# Recognizing a MoaD/ThiS family protein with an antibody Fv

A surface that mixes positive and negative side chains with exposed backbone and nonpolar patches poses an awkward chemical problem. A binder must fit its shape while compensating the polar groups for the water they lose. The site considered here, a stretch of helices and loops on a MoaD/ThiS family protein from Chloroflexota, was such a surface.

Target sequence: MSATIRPFGMLREYLRGEKEARVEGGQTVRQALASLGIPPEVVALVLVNDQPQEKDYVLQEGDVVKILAVIGGG

Starting antibody: VH: QVQLVQSGAEVKKPGASVKVSCKASGYTSISAWTEWVRQAPRQGLEWMGEINTVNRKIRLNQKFKDRVTMTRDTSTSTVYMELSSLRSEDTAVYYCARFNLFAGKDYWGQGTLVTVSS VL: DIVMTQTPLSLSVTPGQPASISCRSSQSLVDDDGFTFLYWYLHKPGQPPQLLIYEVSNRASGVPDRFSGSGSGTDFTLKISRVEAEDVGVYYCMQRRKGQSTFGGGTKVEIK

A model of the two together, with the target as the first chain:
């Protein structure tokens, strides 16, 4: 079972030139991010198949997860 | 405060191997990727490769892929780069580096001079 | 293999005057999502290298606003609006496409 993580904007730096990474399904988005070395705290928005989800959402086979950074004055 | 501390200078004979360590201390929000860059005397910077310290994924400069091994030890927060079959042109200062997106800056080790001579 | 070509190889600048460094890549550094994998580094004498600019134009923390990056596709420029003594060193562009990074050959900046 696999899903895909697609970082956008500055989060692209965490994949070092790749636009996406495959992760095991059946884990939460938070766990998948950690497995890639992407600190969950830097992610502000999670879109699973273009729908907003929380980081506790459990990934299903074929899910495409877009992630975007913390938005703010910093 | 994030610091990268590398192992000390080494003098080696051609054909030997060298293993350079890079120990990280401080906050853990930095990128999981540790990259290695070297600079030979009177030459520019040369990227050698990188390792993801979370999943051990490795990317190597093709020039070195048969001679470079990268490993990590999570219990000591240390990454290792081993270069084998040393040649005189491998004489260089070797740096490790990691990027911190929140700080918008990178952190570099102090460099490790490796001298390869007969 | 993406080759990064920098010009000039060296630059001697009167303090307070501008400097401009060019970097050209052998292939486009922009991907389908518009992300551009172009970085600038400074290697000062006696120090490790340091990141100046990431993703073409974003200054790293603590980098003065006299440094600016621009460009697109294969042609990139680093500008220093007023060179200061502390800016002495070798400047490198670097690309990071598809997990294979390469540095340009470097541009040495000196004070006249």
């Amino acid at each position: 079972m696999s899903a895909t993580i697609r970082p956008f904007g500055m989060l692209r730096e965490y994949l070092r030139g790749e636009k996406e990474a495959r992760v095991e399904g059946g884990q939460t988005v938070r766990q998948a991010l950690a497995s890639l070395g992407i600190p969950p705290e830097v992610v502000a928005l999670v879109l699973v198949n273009d729908q907003p989800q929380e980081k506790d959402y459990v990934l299903q086979e074929g899910d495409v997860v877009k992630i975007l950074a913390v938005i703010g004055g910093g | 405060q994030v610091q990268l501390v590398q192992s000390g200078a080494e003098v080696k004979k051609p054909g030997a191997s060298v293993k350079v360590s890079c120990k990280a201390s401080g906050y853990t929000s930095i990128s999981a990727w540790t990259e290695w860059v070297r600079q030979a005397p009177r030459q520019g910077l040369e990227w050698m490769g990188e390792i993801n310290t979370v999943n051990r994924k490795i990317r190597l400069n093709q020039k070195f892929k048969d001679r470079v091994t990268m490993t990590r030890d999570t219990s000591t927060s240390t990454v290792y780069m081993e270069l084998s079959s040393l040649r005189s042109e491998d004489t260089a200062v070797y740096y490790c580096a990691r990027f911190n997106l929140f700080a918008g800056k990178d952190y570099w080790g102090q460099g490790t001079l490796v001298t390869v001579s007969s | 293999d993406i080759v990064m070509t920098q010009t000039p190889l060296s630059l001697s600048v009167t303090p307070g005057q501008p400097a401009s460094i060019s970097c050209r890549s052998s292939q486009s550094l922009v991907d389908d999502d518009g992300f551009t994998f172009l970085y600038w580094y400074l290697h000062k004498p006696g120090q490790p290298p340091q990141l100046l600019i990431y993703e073409v134009s974003n200054r790293a923390s603590g980098v003065p606003d006299r440094f600016s990056g621009s460009g697109s596709g294969t042609d990139f420029t680093l500008k220093i609006s007023r060179v200061e003594a502390e800016d002495v060193g070798v400047y490198y562009c670097m690309q990071r496409r598809k997990g294979q990074s390469t540095f340009g050959g470097g541009t040495k900046v000196e004070i006249k």

All structures and effects on binding were computed predictions, not measured results. Antibody residues carry the prefix VH or VL, unprefixed residues belong to the target, and numbering is sequential along each chain. Each candidate was made from the parent sequence, the best design up to that point, and compared with it.

In the starting model, VH W33 and VH E50 met target R16, VL D31 and VL D33 paired with R12, and the heavy-chain CDR3 loop lay against M10, E13, Y14 and V42.

## The CDR1 loops, facing R12 and R16

The first candidate, VH A32Y/VL F35W, was predicted to be destabilizing for binding and was set aside. VH A32 had rested on G37, and VL F35 on R12. The candidate could not be placed reliably on the target, so crowding by the larger rings was only a possible explanation.

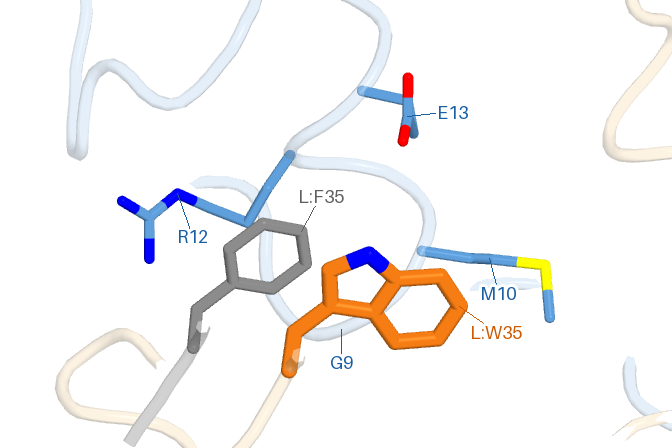
VL F35W beside target G9, M10, R12 and E13, with the old side chain gray, the new one orange and the target residues blue. Here and below, any dashes link polar atoms that lie close in one sampled model; the text goes by what most predictions agree on, which may be fewer bonds.

For this binder, VH W33E/VH E35Y was predicted to hinder binding. VH W33 had hydrogen-bonded to the Y14 backbone and lain against R16, which VH E35 only grazed. No dependable model of the new complex emerged. Glutamate has neither the indole's hydrogen-bond donor nor its flat face, a plausible cost, though the added tyrosine may also have interfered.

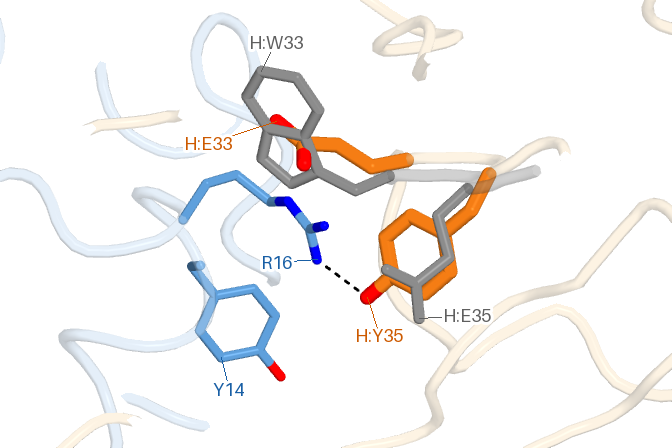
VH W33E/VH E35Y near target Y14 and R16.

## The patch from S35 to V42

Given VH V54Y/VL K98S, the candidate was expected to bind about as well as the parent sequence, which was retained. VH V54 had covered S35 and G37, whereas the tyrosine covered G37 and P39. VL position 98 remained peripheral. A backbone hydrogen bond from VH I30 to Y14 appeared while bonds to E41, L36 and L15 disappeared, suggesting an even trade.

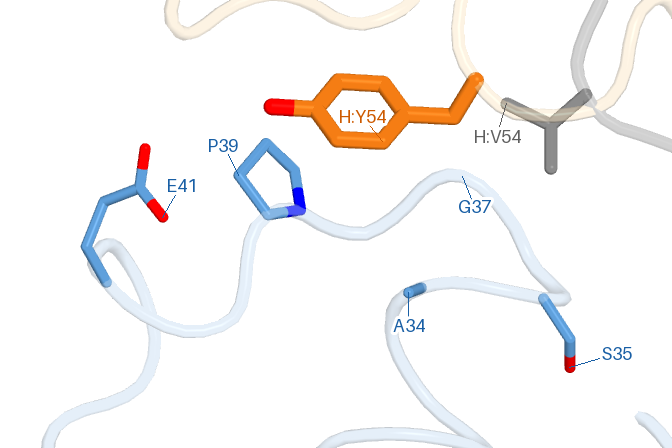
VH V54Y beside target S35, G37 and P39.

The candidate VH F102P/VL K98D was computed to be stabilizing for binding and became the parent sequence. Proline kept the phenylalanine's contact with V42. The lysine had skimmed G17 and E18, and the aspartate skimmed only G17. These contacts did not explain the gain, although proline may have stiffened the loop in a useful shape.

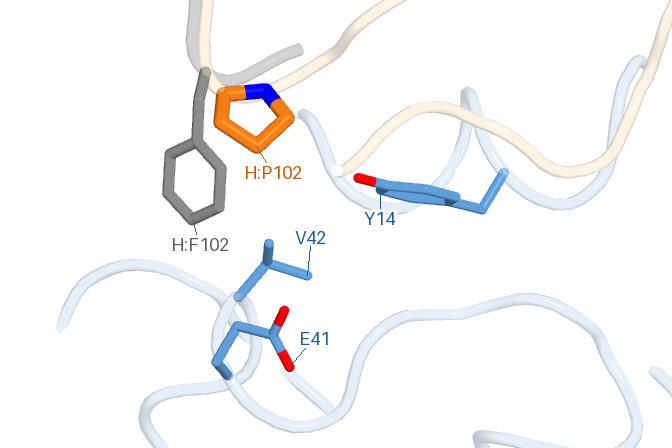
VH F102P near target Y14, E41 and V42.

## The helix from M10 to Y14

VL D31Y/VL D33K hindered binding in the prediction. The aspartates had formed salt bridges with R12 and R6, respectively. The tyrosine now leaned on R12 and K19, the lysine found no lasting partner, and VL D32 switched from K19 to R12. Removing negative charge opposite this basic patch was the likely penalty.

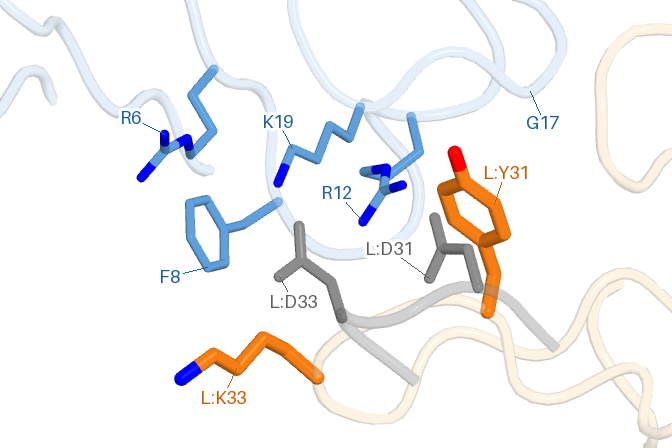
VL D31Y/VL D33K near target R6, R12 and K19.

With VH L101W/VL F37L, binding was expected to fall far short of the parent sequence's. VH L101 had nestled against M10, L11 and Y14, and VL F37 against G17. The candidate had no trustworthy bound arrangement. Tryptophan may have been too bulky to fit against the helix, but its effect was not isolated.

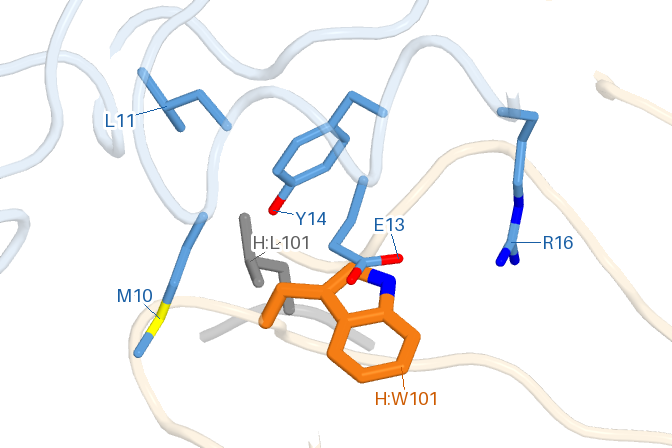
VH L101W beside target M10, L11, E13 and Y14.

## Heavy-chain CDR1 and the CDR3 loops

The predicted verdict on VH S29H/VL R96S was destabilizing. Histidine kept the serine's hydrogen bond to E41 and added packing there. VL R96 had lain against R16 despite their like charges, while its replacement scarcely reached it. VH N52 also lost its bond to the L36 backbone, and VH F99 its contact with E13. These losses apparently outweighed any relief from repulsion.

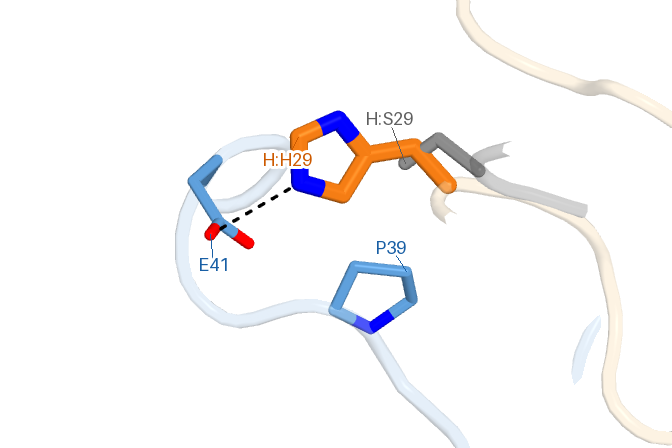
VH S29H near target P39 and E41.

For this binder, VH A32P/VH L101P was predicted to help binding greatly, and both mutations entered the parent sequence. VH P32 stayed on G37. VH P101 touched E13 and Y14 where the leucine had touched M10, L11 and Y14, and VH P102 took up M10. VH R59 let go of R16. Because proline restricts the backbone, the loops may have been better shaped for binding, though neither mutation could be credited alone.

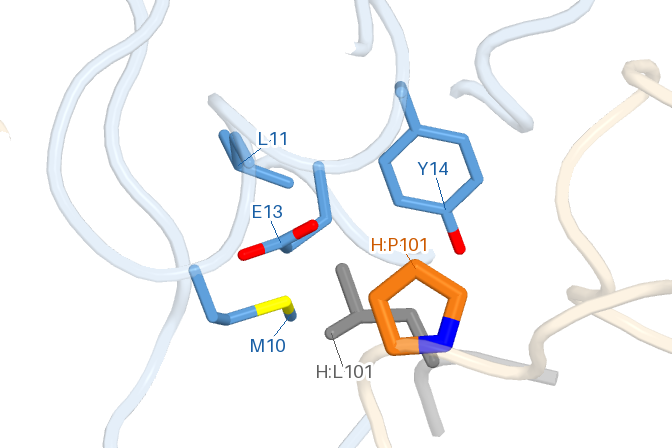
VH L101P beside target M10, L11, E13 and Y14.

## Around E13 and the R16 to E18 loop

Given VL F37S/VL D98L, the candidate was expected to match the parent sequence in binding, and it was not adopted. The phenylalanine's packing on G17 dwindled to a light touch, and VL position 98 lost a backbone hydrogen bond that it had by then formed with G17. VH S31 gained contact with Y14. The hold on G17 seemed dispensable.

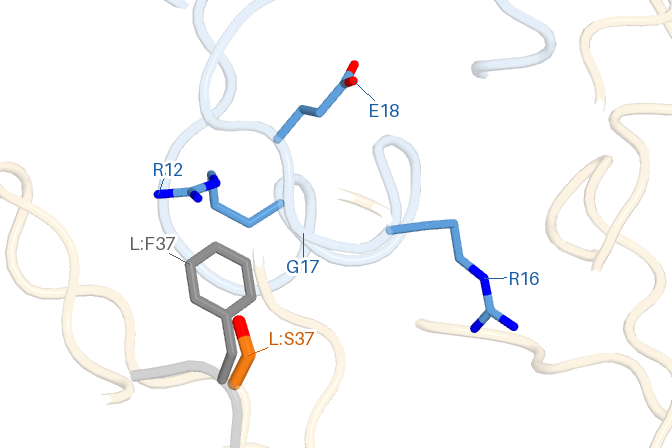
VL F37S near target R12, R16, G17 and E18.

The candidate VH E50D/VL F37I was modelled as neutral for binding. The shorter acid lost the salt bridge to R16, and isoleucine only brushed R16 and G17, while VL F35 gained contact with G9. Even a direct ion pair could evidently be spared, perhaps because other residues still enclosed R16.

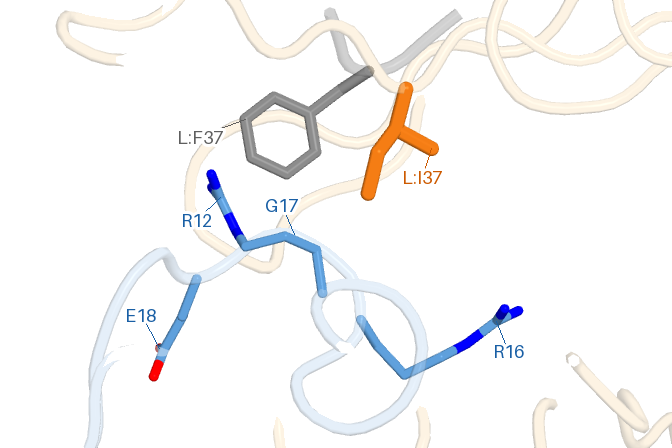
VL F37I near target R12, R16, G17 and E18.

VL D98N/VL G99Q was also predicted to be binding-neutral. The asparagine gave up the backbone bond to G17, while glutamine reached beyond the former glycine to pack against E18 and hydrogen-bond to it. One polar contact appeared to substitute for another, and the parent sequence stood.

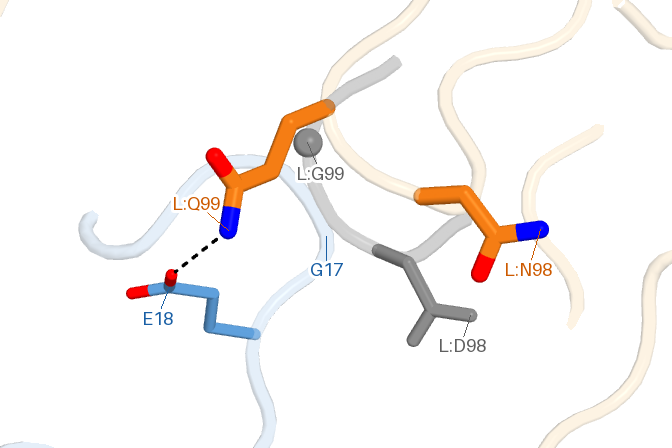
VL D98N/VL G99Q beside target G17 and E18.

With VH F99L/VL D31T, the candidate was expected to bind less well than the parent sequence. Leucine barely reached E13, on which the phenylalanine had rested. Threonine touched R12 but could not replace the aspartate's salt bridge, and VL D33 lost its bridge to R6. Weaker packing, lost charge pairing or both could have been responsible.

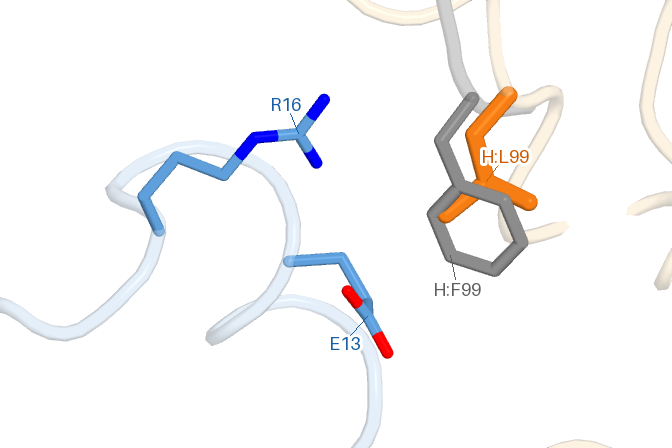
VH F99L near target E13 and R16.

The computed verdict on VH R59H/VL Y39F was neutral. Histidine stayed against E18 without the arginine's salt bridge or its bond to the L15 backbone. Phenylalanine stayed against E13 without the tyrosine's hydrogen bond. Such polar interactions compete with water, which may explain their small net worth here.

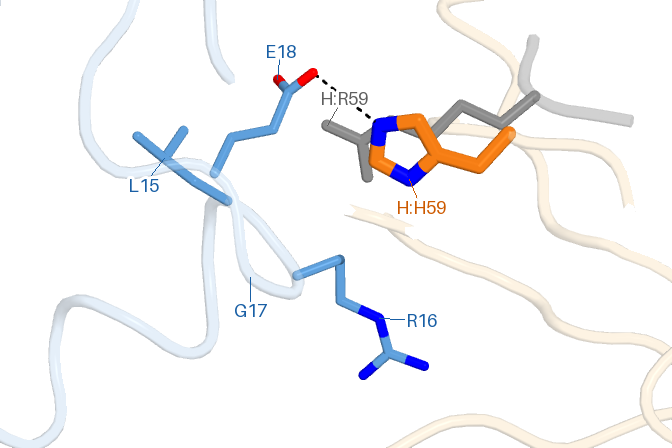
VH R59H beside target L15, R16, G17 and E18.

For this binder, VH K57E/VL V30L left predicted binding about the same, and neither mutation was kept. Both VH position 57 and VH R59 lost their salt bridges to E18, although the latter gained a bond to the R16 backbone. VL position 30 made no persistent contact before or after. Charge pairing with E18 again seemed optional.

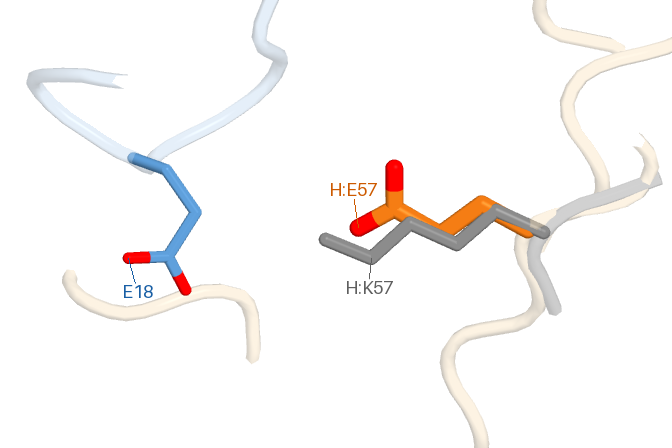
VH K57E near target E18.

## Light-chain CDR1 and the basic patch

Given VL D32Y/VL F37T, binding was expected to roughly equal that of the parent sequence, which remained in place. Tyrosine traded the aspartate's salt bridge with K19 for packing on R6, F8 and K19. Threonine hardly met G17, and VL D33 moved from R6 to R12. The broader packing may have repaid the lost charge.

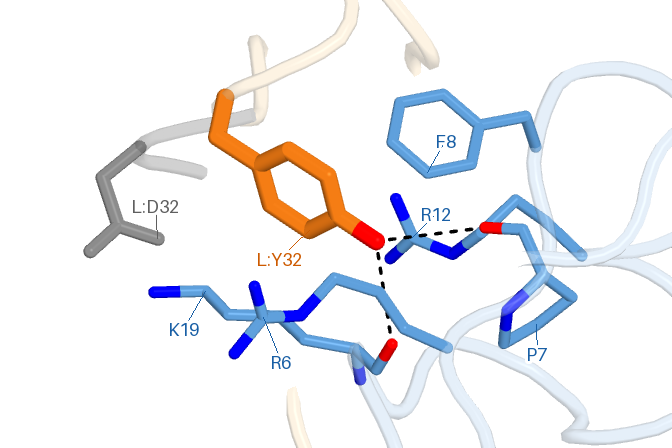
VL D32Y beside target R6, F8, R12 and K19.

The candidate VH S29L/VL F35L was predicted to be destabilizing for binding. VH L29 kept the serine's backbone bond to Y14 and added contact with P39 and V42, and VL L35 still lay on R12. VL D33 gained a bridge to R12, while VL D98 lost its bond to G17. The contacts offered no clear reason for the decline.

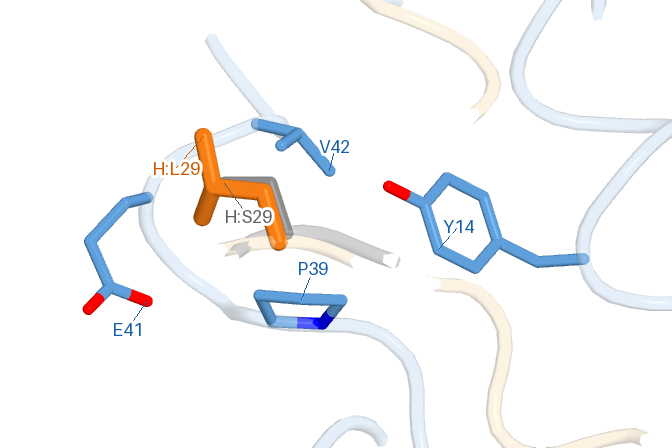
VH S29L near target Y14, P39, E41 and V42.

VH S31G/VL F35M helped binding in the prediction and was carried forward. Glycine gave up the serine's glancing contacts, while methionine covered G9 as well as R12. VL F37 gained packing on R12 and E13, and the changes at VL D33 and VL D98 repeated those of the previous candidate. A flexible, unbranched side chain may have fitted this spot better, but the glycine could also have contributed.

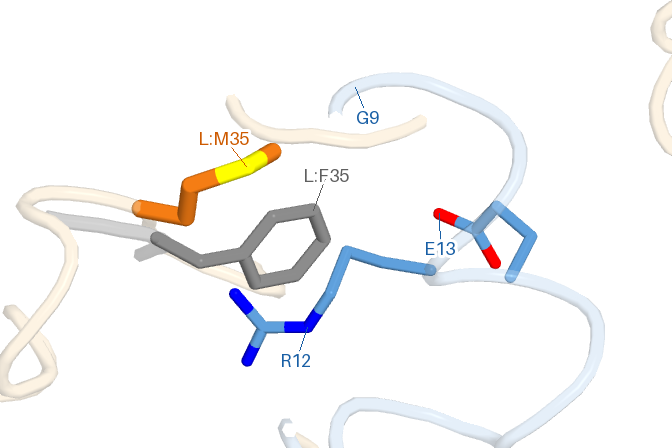
VL F35M beside target G9, R12 and E13.

## The assembled interface

That last candidate was the best overall. It carried VH S31G/A32P/L101P/F102P and VL F35M/K98D, had a confidently modelled interface, and was predicted to bind far better than the starting antibody.

Final antibody: VH: QVQLVQSGAEVKKPGASVKVSCKASGYTSIGPWTEWVRQAPRQGLEWMGEINTVNRKIRLNQKFKDRVTMTRDTSTSTVYMELSSLRSEDTAVYYCARFNPPAGKDYWGQGTLVTVSS VL: DIVMTQTPLSLSVTPGQPASISCRSSQSLVDDDGMTFLYWYLHKPGQPPQLLIYEVSNRASGVPDRFSGSGSGTDFTLKISRVEAEDVGVYYCMQRRDGQSTFGGGTKVEIK

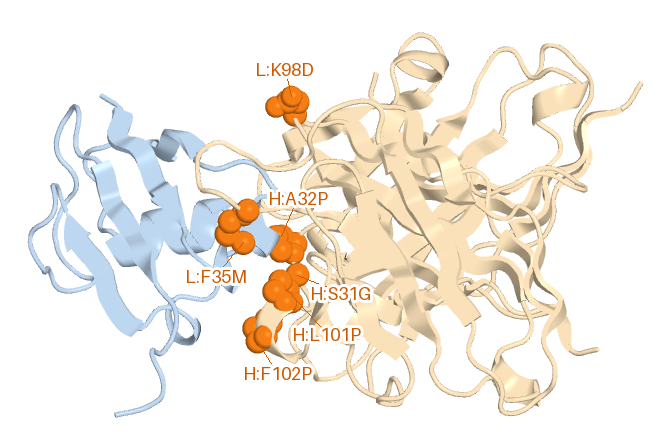
The whole final complex, with the target pale blue, the binder pale orange and the side chains that differ from the start as orange spheres.

The predictions favored compact, conformationally restricted residues against M10, E13, Y14 and G37, namely prolines at VH 32, 101 and 102. Opposite R6 and R12 they favored acids at VL 31 and 33, with methionine at VL 35, which arrived alongside glycine at VH 31. They also favored keeping the aromatic VH W33 on Y14 and R16, VH F99 on E13, and the long VL R96 against R16. Since mutations came in pairs, each assignment remained an inference.

Salt bridges to E18 and K19, the hydroxyl of VL Y39 and the length of VH E50 appeared negotiable, as did VL 98 and, in most pairings, VL 37. The changes to avoid were those found in candidates with poorer predicted binding: larger aromatics at VH 32, VH 101 or VL 35, leucine at VL 35, bigger residues at VH 29, and loss of the acid at VL 31 facing R12.